Mutations in a minibinder against a STAS domain-containing protein

The target is a STAS domain-containing protein from Streptomycetaceae: MLITTTIDDGAAVISPRGEIDFDALPGLLAAARELPQSVTQVTWDLRQALFMDIAGLHLLIQQRLACLDTDRTLTVTGLSQQPLRLIRLAQQLFPAGDWGDFLPGGLWATAA

The starting binder has 73 residues: SPEDIREEVYRVEVRGRRYRVEVFRDADDNVVLARAFDEETEEELSEAYGLYGLEGKVDEDSVREVIEAWLDQ

Predicted complex (target, then binder):
Amino acid sequence: MLITTTIDDGAAVISPRGEIDFDALPGLLAAARELPQSVTQVTWDLRQALFMDIAGLHLLIQQRLACLDTDRTLTVTGLSQQPLRLIRLAQQLFPAGDWGDFLPGGLWATAA
Amino acid sequence: SPEDIREEVYRVEVRGRRYRVEVFRDADDNVVLARAFDEETEEELSEAYGLYGLEGKVDEDSVREVIEAWLDQ
């Protein structure tokens, strides 16, 4: 798993390349945890993460909670076909999880 | 299904109790999510986003091992 982080002023973009699975999860969480306190906007650019399993669902939930706790905005963009299908399944199976917030048009998705 | 995610169901007995485990696979046959239920109480064992530990080949033995690990926590 390759993880690229770019920070411009208070905006961070974390761009994973590879599979978001259990083995990748510690590195992904560390990339977010290492962001400077001056960061107020976090974007996960998933255009190069073409696969995820339950570890990806865990990442999204953890990032929602972490960003709320630190008064950061969270944006998820570039979801490929397979991750989109998994998030839609999570929405169906776990309706209390607010999974629609990560889908196009949702609260955490990039507007236009 | 238009989603290309398909479900498999396993029923196993661990320590005298029956469990139903739902396993979800993507188009490339990867396990992407699993859920486990106590069949007598209908209580779900997993967290709000599913059960860890089921990857790759899934059979009754691997399902039992994951349930046993969950029970031993």

The site is largely helical and hydrophobic. It includes target F22, I54, L57, I61, L86, L89, L93 and W99 on helices and F51 and F94 on loops, along with polar D53, H58 and R85. The starting binder, which is the first lead, meets it with two strands and several loops. Every structure and binding outcome here is predicted from a model, and none is measured.

Step 1 changes V to Y at position 32, A to L at position 48 and Y to I at position 49, for a large predicted loss. No reliable binding pose emerges. In the current lead, binder strand residue V32 sits against target F51, D53 and L86, while binder loop residues A48 and Y49 graze target F94 and hydrogen-bond to target H58, respectively. Crowding or the missing hydroxyl could be responsible, but the effects cannot be separated.

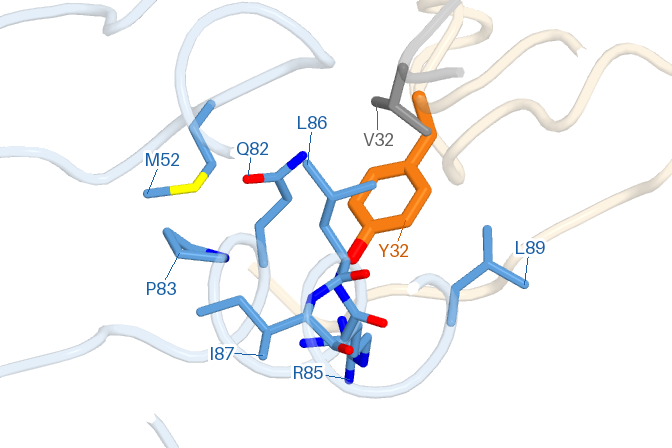
V to Y at position 32 is overlaid on the earlier pose near target Q82, R85 and L86, with the old side chain gray, the new one orange and target residues blue. Dashes in these pictures mark polar contacts in a single prediction; the text counts only contacts that most of the models share.

Step 2 changes Y to R at position 49, and the variant is expected to be a much weaker binder. The tyrosine lies against target I54 and H58, whereas the arginine variant cannot be placed with confidence. A flexible, charged side chain is probably a poor substitute for a ring on this mostly nonpolar patch.

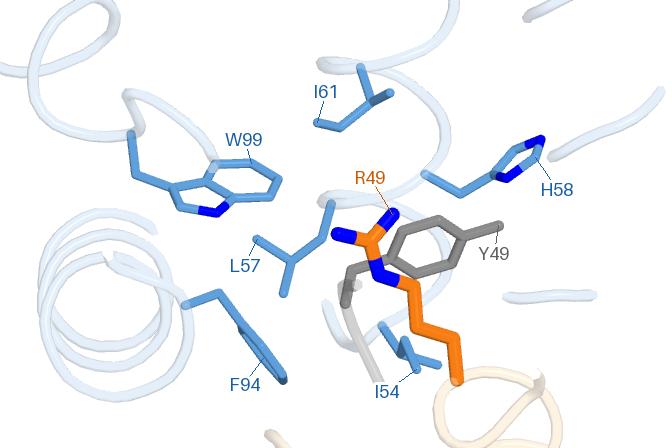
Y to R at position 49 is overlaid on the earlier pose near target I54, H58 and I61.

Step 3 combines E to S at position 3, R to N at position 35 and Y to Q at position 52, and is strongly disfavored by the calculation. Beforehand, the backbone of binder E3 hydrogen-bonds to target R85, binder R35 rests on target L93 and F94, and binder Y52 meets target F22 and I54. Afterward the pose is uncertain. Smaller polar residues may cover these hydrophobic surfaces poorly, though no single mutation can be blamed.

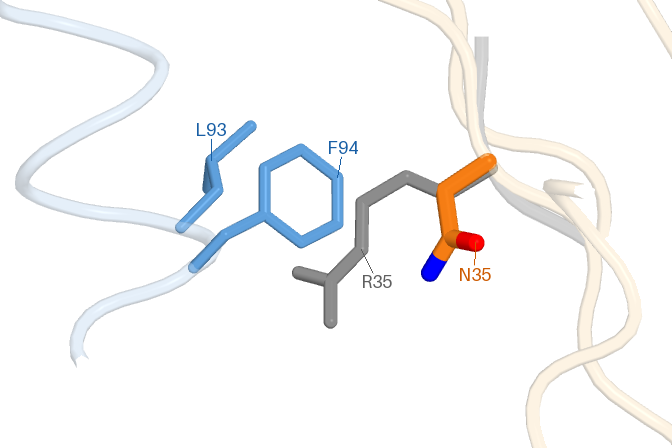
R to N at position 35 is overlaid on the earlier pose beside target L93 and F94.

Step 4, E to L at position 44, gives a large predicted loss. This binder loop glutamate only brushes target F94, yet the leucine variant has no dependable pose. So slight a contact does not explain the result.

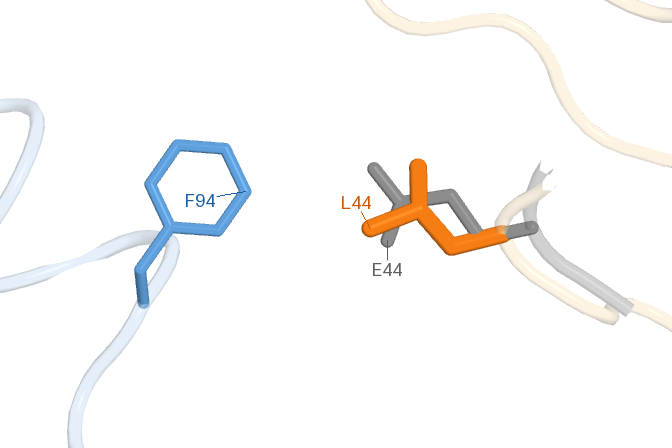
E to L at position 44 is overlaid on the earlier pose beside target F94.

Step 5 changes R to W at position 35, which the calculation strongly disfavors. The arginine reaches from its strand to target L93 and F94, and with tryptophan the binding geometry is unresolved. A rigid double ring may not fit where a slender chain does.

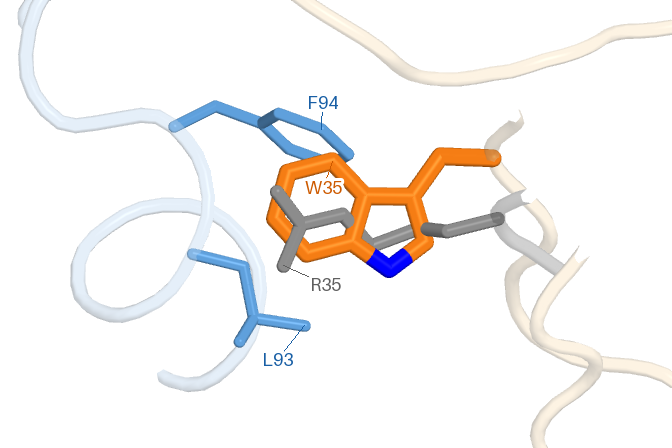
R to W at position 35 is shown with target L93 and F94.

Step 6 changes Y to F at position 52, and a much weaker binder is expected. The loop residue that meets target F22 and I54 loses only its hydroxyl, but the complex is no longer confidently modeled. The tyrosine shows no hydrogen bond to the target, so the contacts leave the cause open.

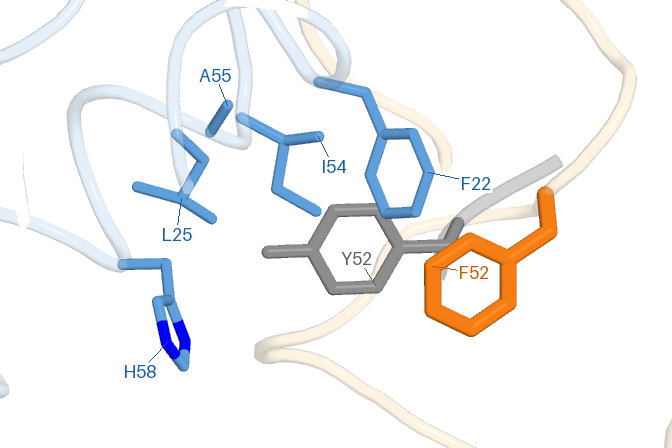
Y to F at position 52 is overlaid on the earlier pose near target F22, I54 and H58.

Step 7 brings together V to E at position 32, R to I at position 35 and E to F at position 55, with a large predicted loss. The variant's placement is unreliable. Removing binder E55 should ease repulsion from target D53, but the new binder E32 would put another negative charge beside that aspartate and next to target F51 and L86. This is only one possible cause.

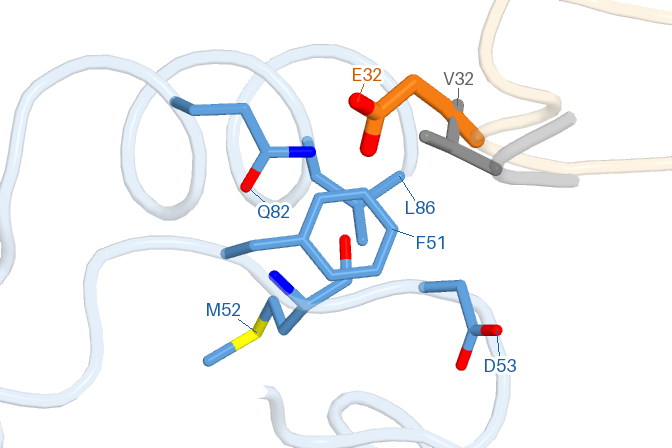
V to E at position 32 is overlaid on the earlier pose near target F51, D53 and L86.

Step 8 tests R to I at position 35 alone, and it is strongly disfavored by the calculation. The pose is again undefined, so this mutation could account for step 7 by itself. Taken with the tryptophan result, it suggests that hydrophobicity is not enough beside target L93 and F94, and that arginine's reach, flexibility or charge matters.

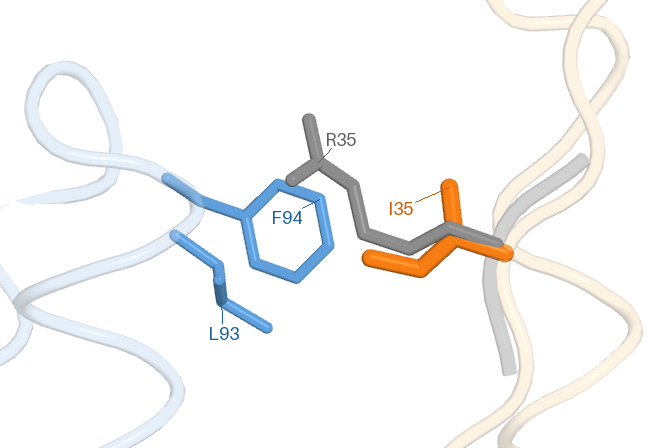
R to I at position 35 is overlaid on the earlier pose beside target L93 and F94.

Step 9 pairs L to A at position 33 with E to H at position 55, for a predicted gain, and both enter the current lead. Binder strand residue L33 presses on target L86, L93 and F94, whereas alanine only skims the surface. Binder H55 meets target F22 and removes the negative charge near target D53.

The binder shifts, and its V31 now contacts target I54 and forms a backbone hydrogen bond with it, while the salt bridge from binder D4 to target R85 disappears. Less bulk and less repulsion may allow a better seating, but neither mutation is tested alone.

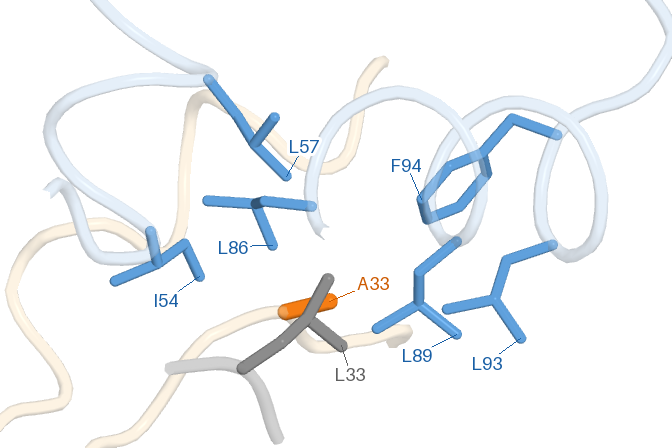
L to A at position 33 is shown with target I54, L57, L86, L89, L93 and F94.

Step 10 changes Y to V at position 52 and leaves predicted binding about the same, so the current lead keeps tyrosine. Valine retains contact with target L25 and H58, gives up target F22 and I54, and adds target A55. The ring appears dispensable in this background, although step 6 shows the position to be sensitive in the starting design.

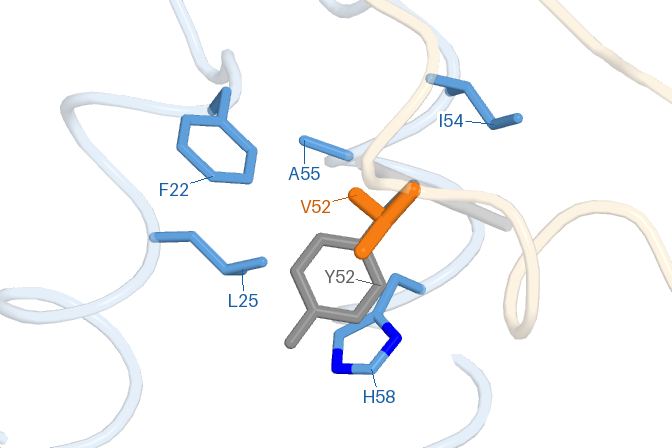
Y to V at position 52 is shown with target F22, L25, I54, A55 and H58.

Step 11 combines Y to V at position 52 with H to E at position 55, and is expected to give a much weaker binder. No trustworthy pose remains. Since valine alone is tolerated, the loss points to glutamate, at least alongside valine. It replaces the ring that meets target F22 and probably restores repulsion from target D53.

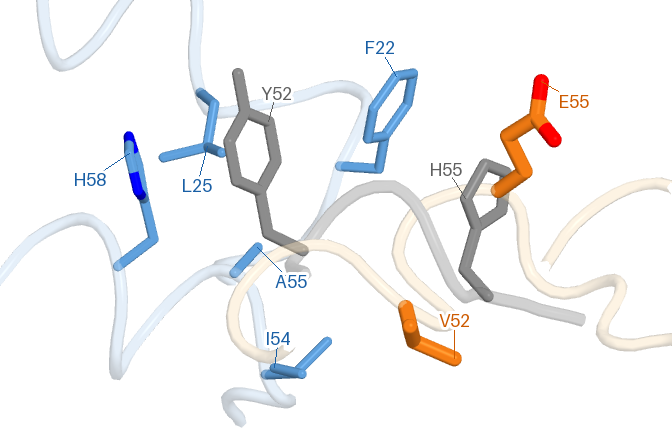
Y to V at position 52 and H to E at position 55 are overlaid on the earlier pose near target F22, I54 and H58.

Step 12 changes D to G at position 29, Y to L at position 49 and H to E at position 55, producing a large predicted loss. Among these binder loop residues, D29 has no lasting target contact, Y49 rests on target I61 and H55 on target F22. The variant cannot be reliably positioned. Losing two contacting rings is a plausible cause, though the share of each mutation is unknown.

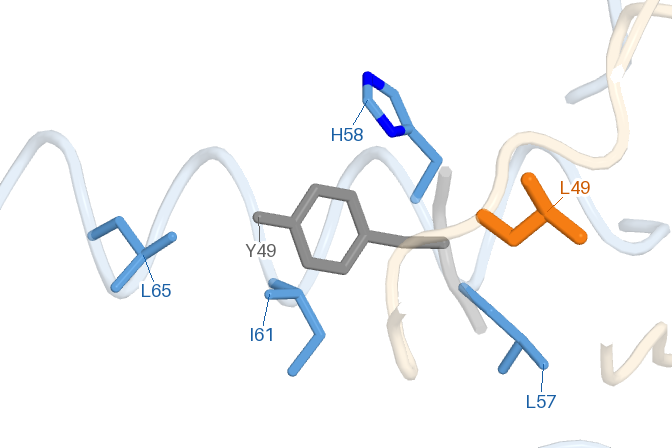
Y to L at position 49 is overlaid on the earlier pose near target L57, H58, I61 and L65.

Step 13, H to M at position 55, is strongly disfavored by the calculation. Methionine is uncharged, yet it yields no convincing pose. Avoiding a negative charge near target D53 therefore seems insufficient, and histidine's flat ring or polarity may suit the space beside target F22.

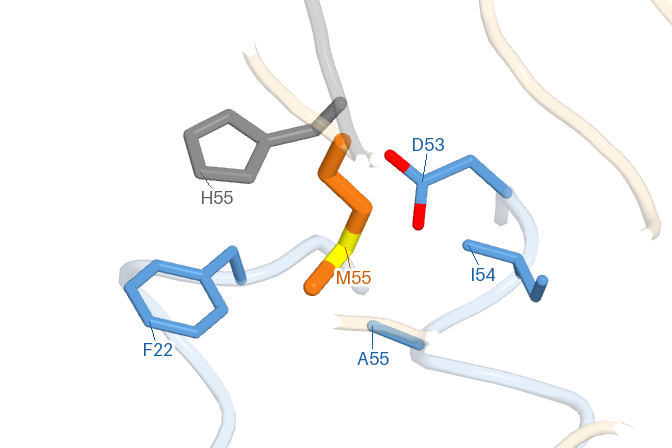
H to M at position 55 is shown with target F22, D53, I54 and A55.

Step 14 changes A to P at position 48, and the variant, expected to be a stronger binder, becomes the current lead. Both residues contact target F94, but the pose shifts, bringing binder Y49 against target I54 and L57 and binder I5 against target L93. Proline restricts the backbone and may hold the loop in a shape that presents the neighboring tyrosine well.

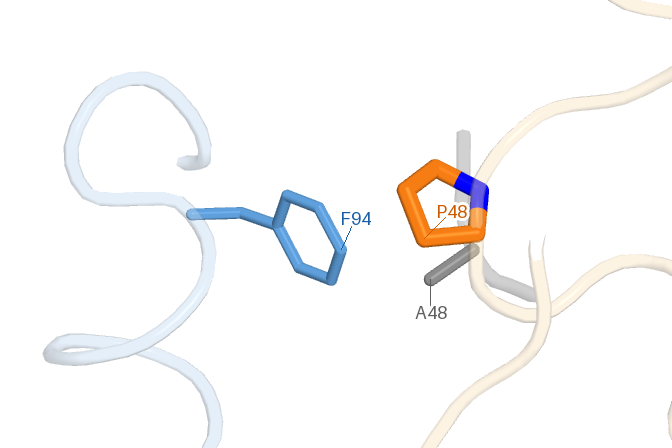
A to P at position 48 is shown with target F94.

Step 15 changes F to Y at position 24, for a large predicted loss. Either ring reaches target L93 from this strand, but binder I5 loses target L93 and binder Y49 loses target I54 and A90. The added hydroxyl may be hard to accommodate in nonpolar surroundings, disturbing packing farther away.

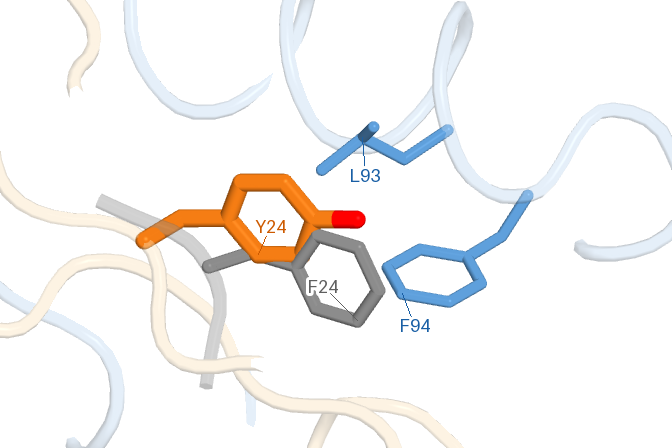
F to Y at position 24 is shown with target L93 and F94.

Step 16, W to Y at position 70, is expected to weaken binding. Neither residue makes a stable target contact from this binder helix. Even so, binder Y49 loses a hydrogen bond to target W99, and binder I5 and V31 lose their packing against target L93 and I54, respectively. The effect is presumably indirect, perhaps through the binder's own fold.

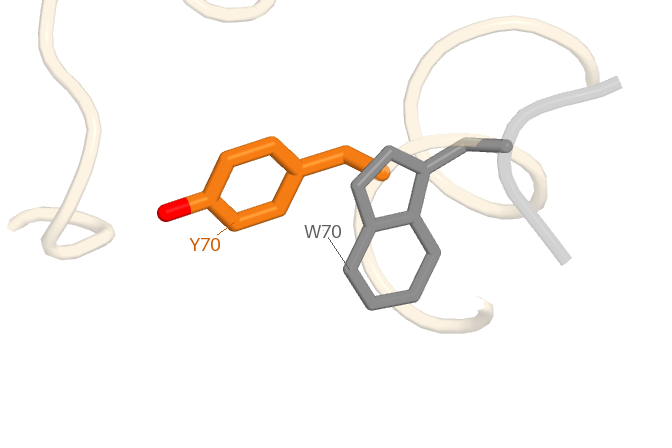
W to Y at position 70 is shown, with no target residue near enough to draw.

Step 17 changes P to L at position 2, L to I at position 51 and D to E at position 61. The calculation favors the set, and all three are carried forward. Near the binder's N terminus, L2 reaches target L89 and Q92, where proline has no steady contact. Position 51, in a loop, still grazes target I54, and position 61, in the helix, still lacks a lasting contact.

The pose also moves: binder P48 trades target F94 for A96, and binder Y49 leaves target I54 for I61 and G97. The new leucine contact is an appealing explanation, but no variant isolates it.

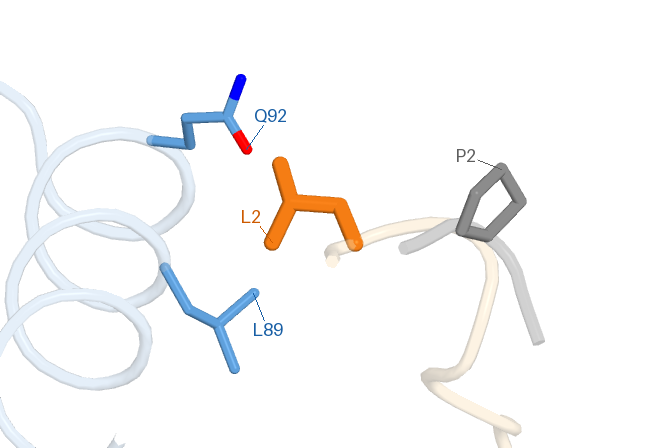
P to L at position 2 is shown with target L89 and Q92, with the old binder overlaid on the new pose.

Step 18 changes Y to L at position 49 and results in a large predicted loss. Tyrosine lies against target I61, G97 and W99, while leucine makes only glancing contact with target H58 and I61. Binder V31 and P48 also lose packing, and binder Y52 moves toward target F22 and L25. Leucine seems to lack the length and flat face needed here.

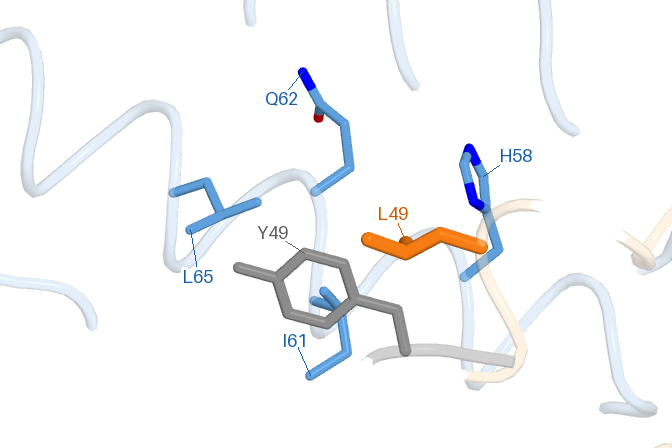
Y to L at position 49 is shown with target H58, I61, Q62 and L65, with the old binder overlaid on the new pose.

The best design overall comes from step 17 and is expected to be a much stronger binder than the start. It carries the new residues L2, A33, P48, I51, H55 and E61.

Its sequence is: SLEDIREEVYRVEVRGRRYRVEVFRDADDNVVAARAFDEETEEELSEPYGIYGLHGKVDEESVREVIEAWLDQ

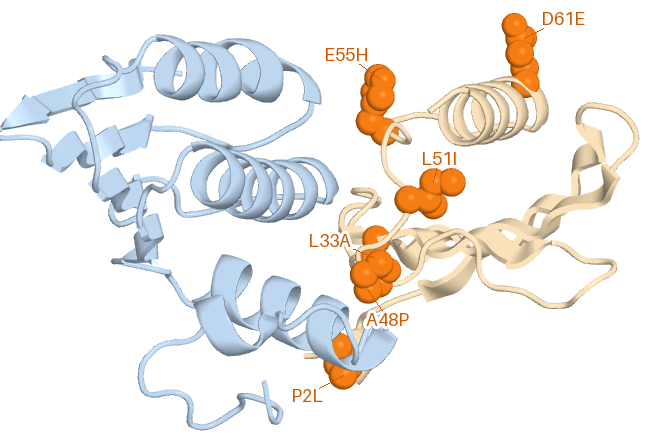
The final complex is shown with the target pale blue, the binder pale orange and the side chains that differ from the start as orange spheres.

For this target, the predictions favor closely fitted nonpolar and aromatic packing around a backbone hydrogen bond from binder V31 to target I54. The clearest preferences are tyrosine at binder position 49 against target I61, G97 and W99, histidine at 55 against target F22, arginine at 35 against target F94, and phenylalanine at 24 against target L93. Proline is favored at 48, and valine at 32 covers target L86 and L89. A small residue at 33 and leucine at 2 are supported only as parts of combinations. Position 52 keeps tyrosine against target I54, L57 and H58, although valine is tolerated in one background.

The predictions argue against an acidic residue near target D53, a hydroxyl on binder F24, and the nonaromatic replacements tried for binder Y49 and H55. They also discourage adding hydrophobic residues simply because the site is hydrophobic, as binder positions 35 and 44 show. Even binder residues with little or no target contact, such as E44 and W70, are favored over the substitutes tried.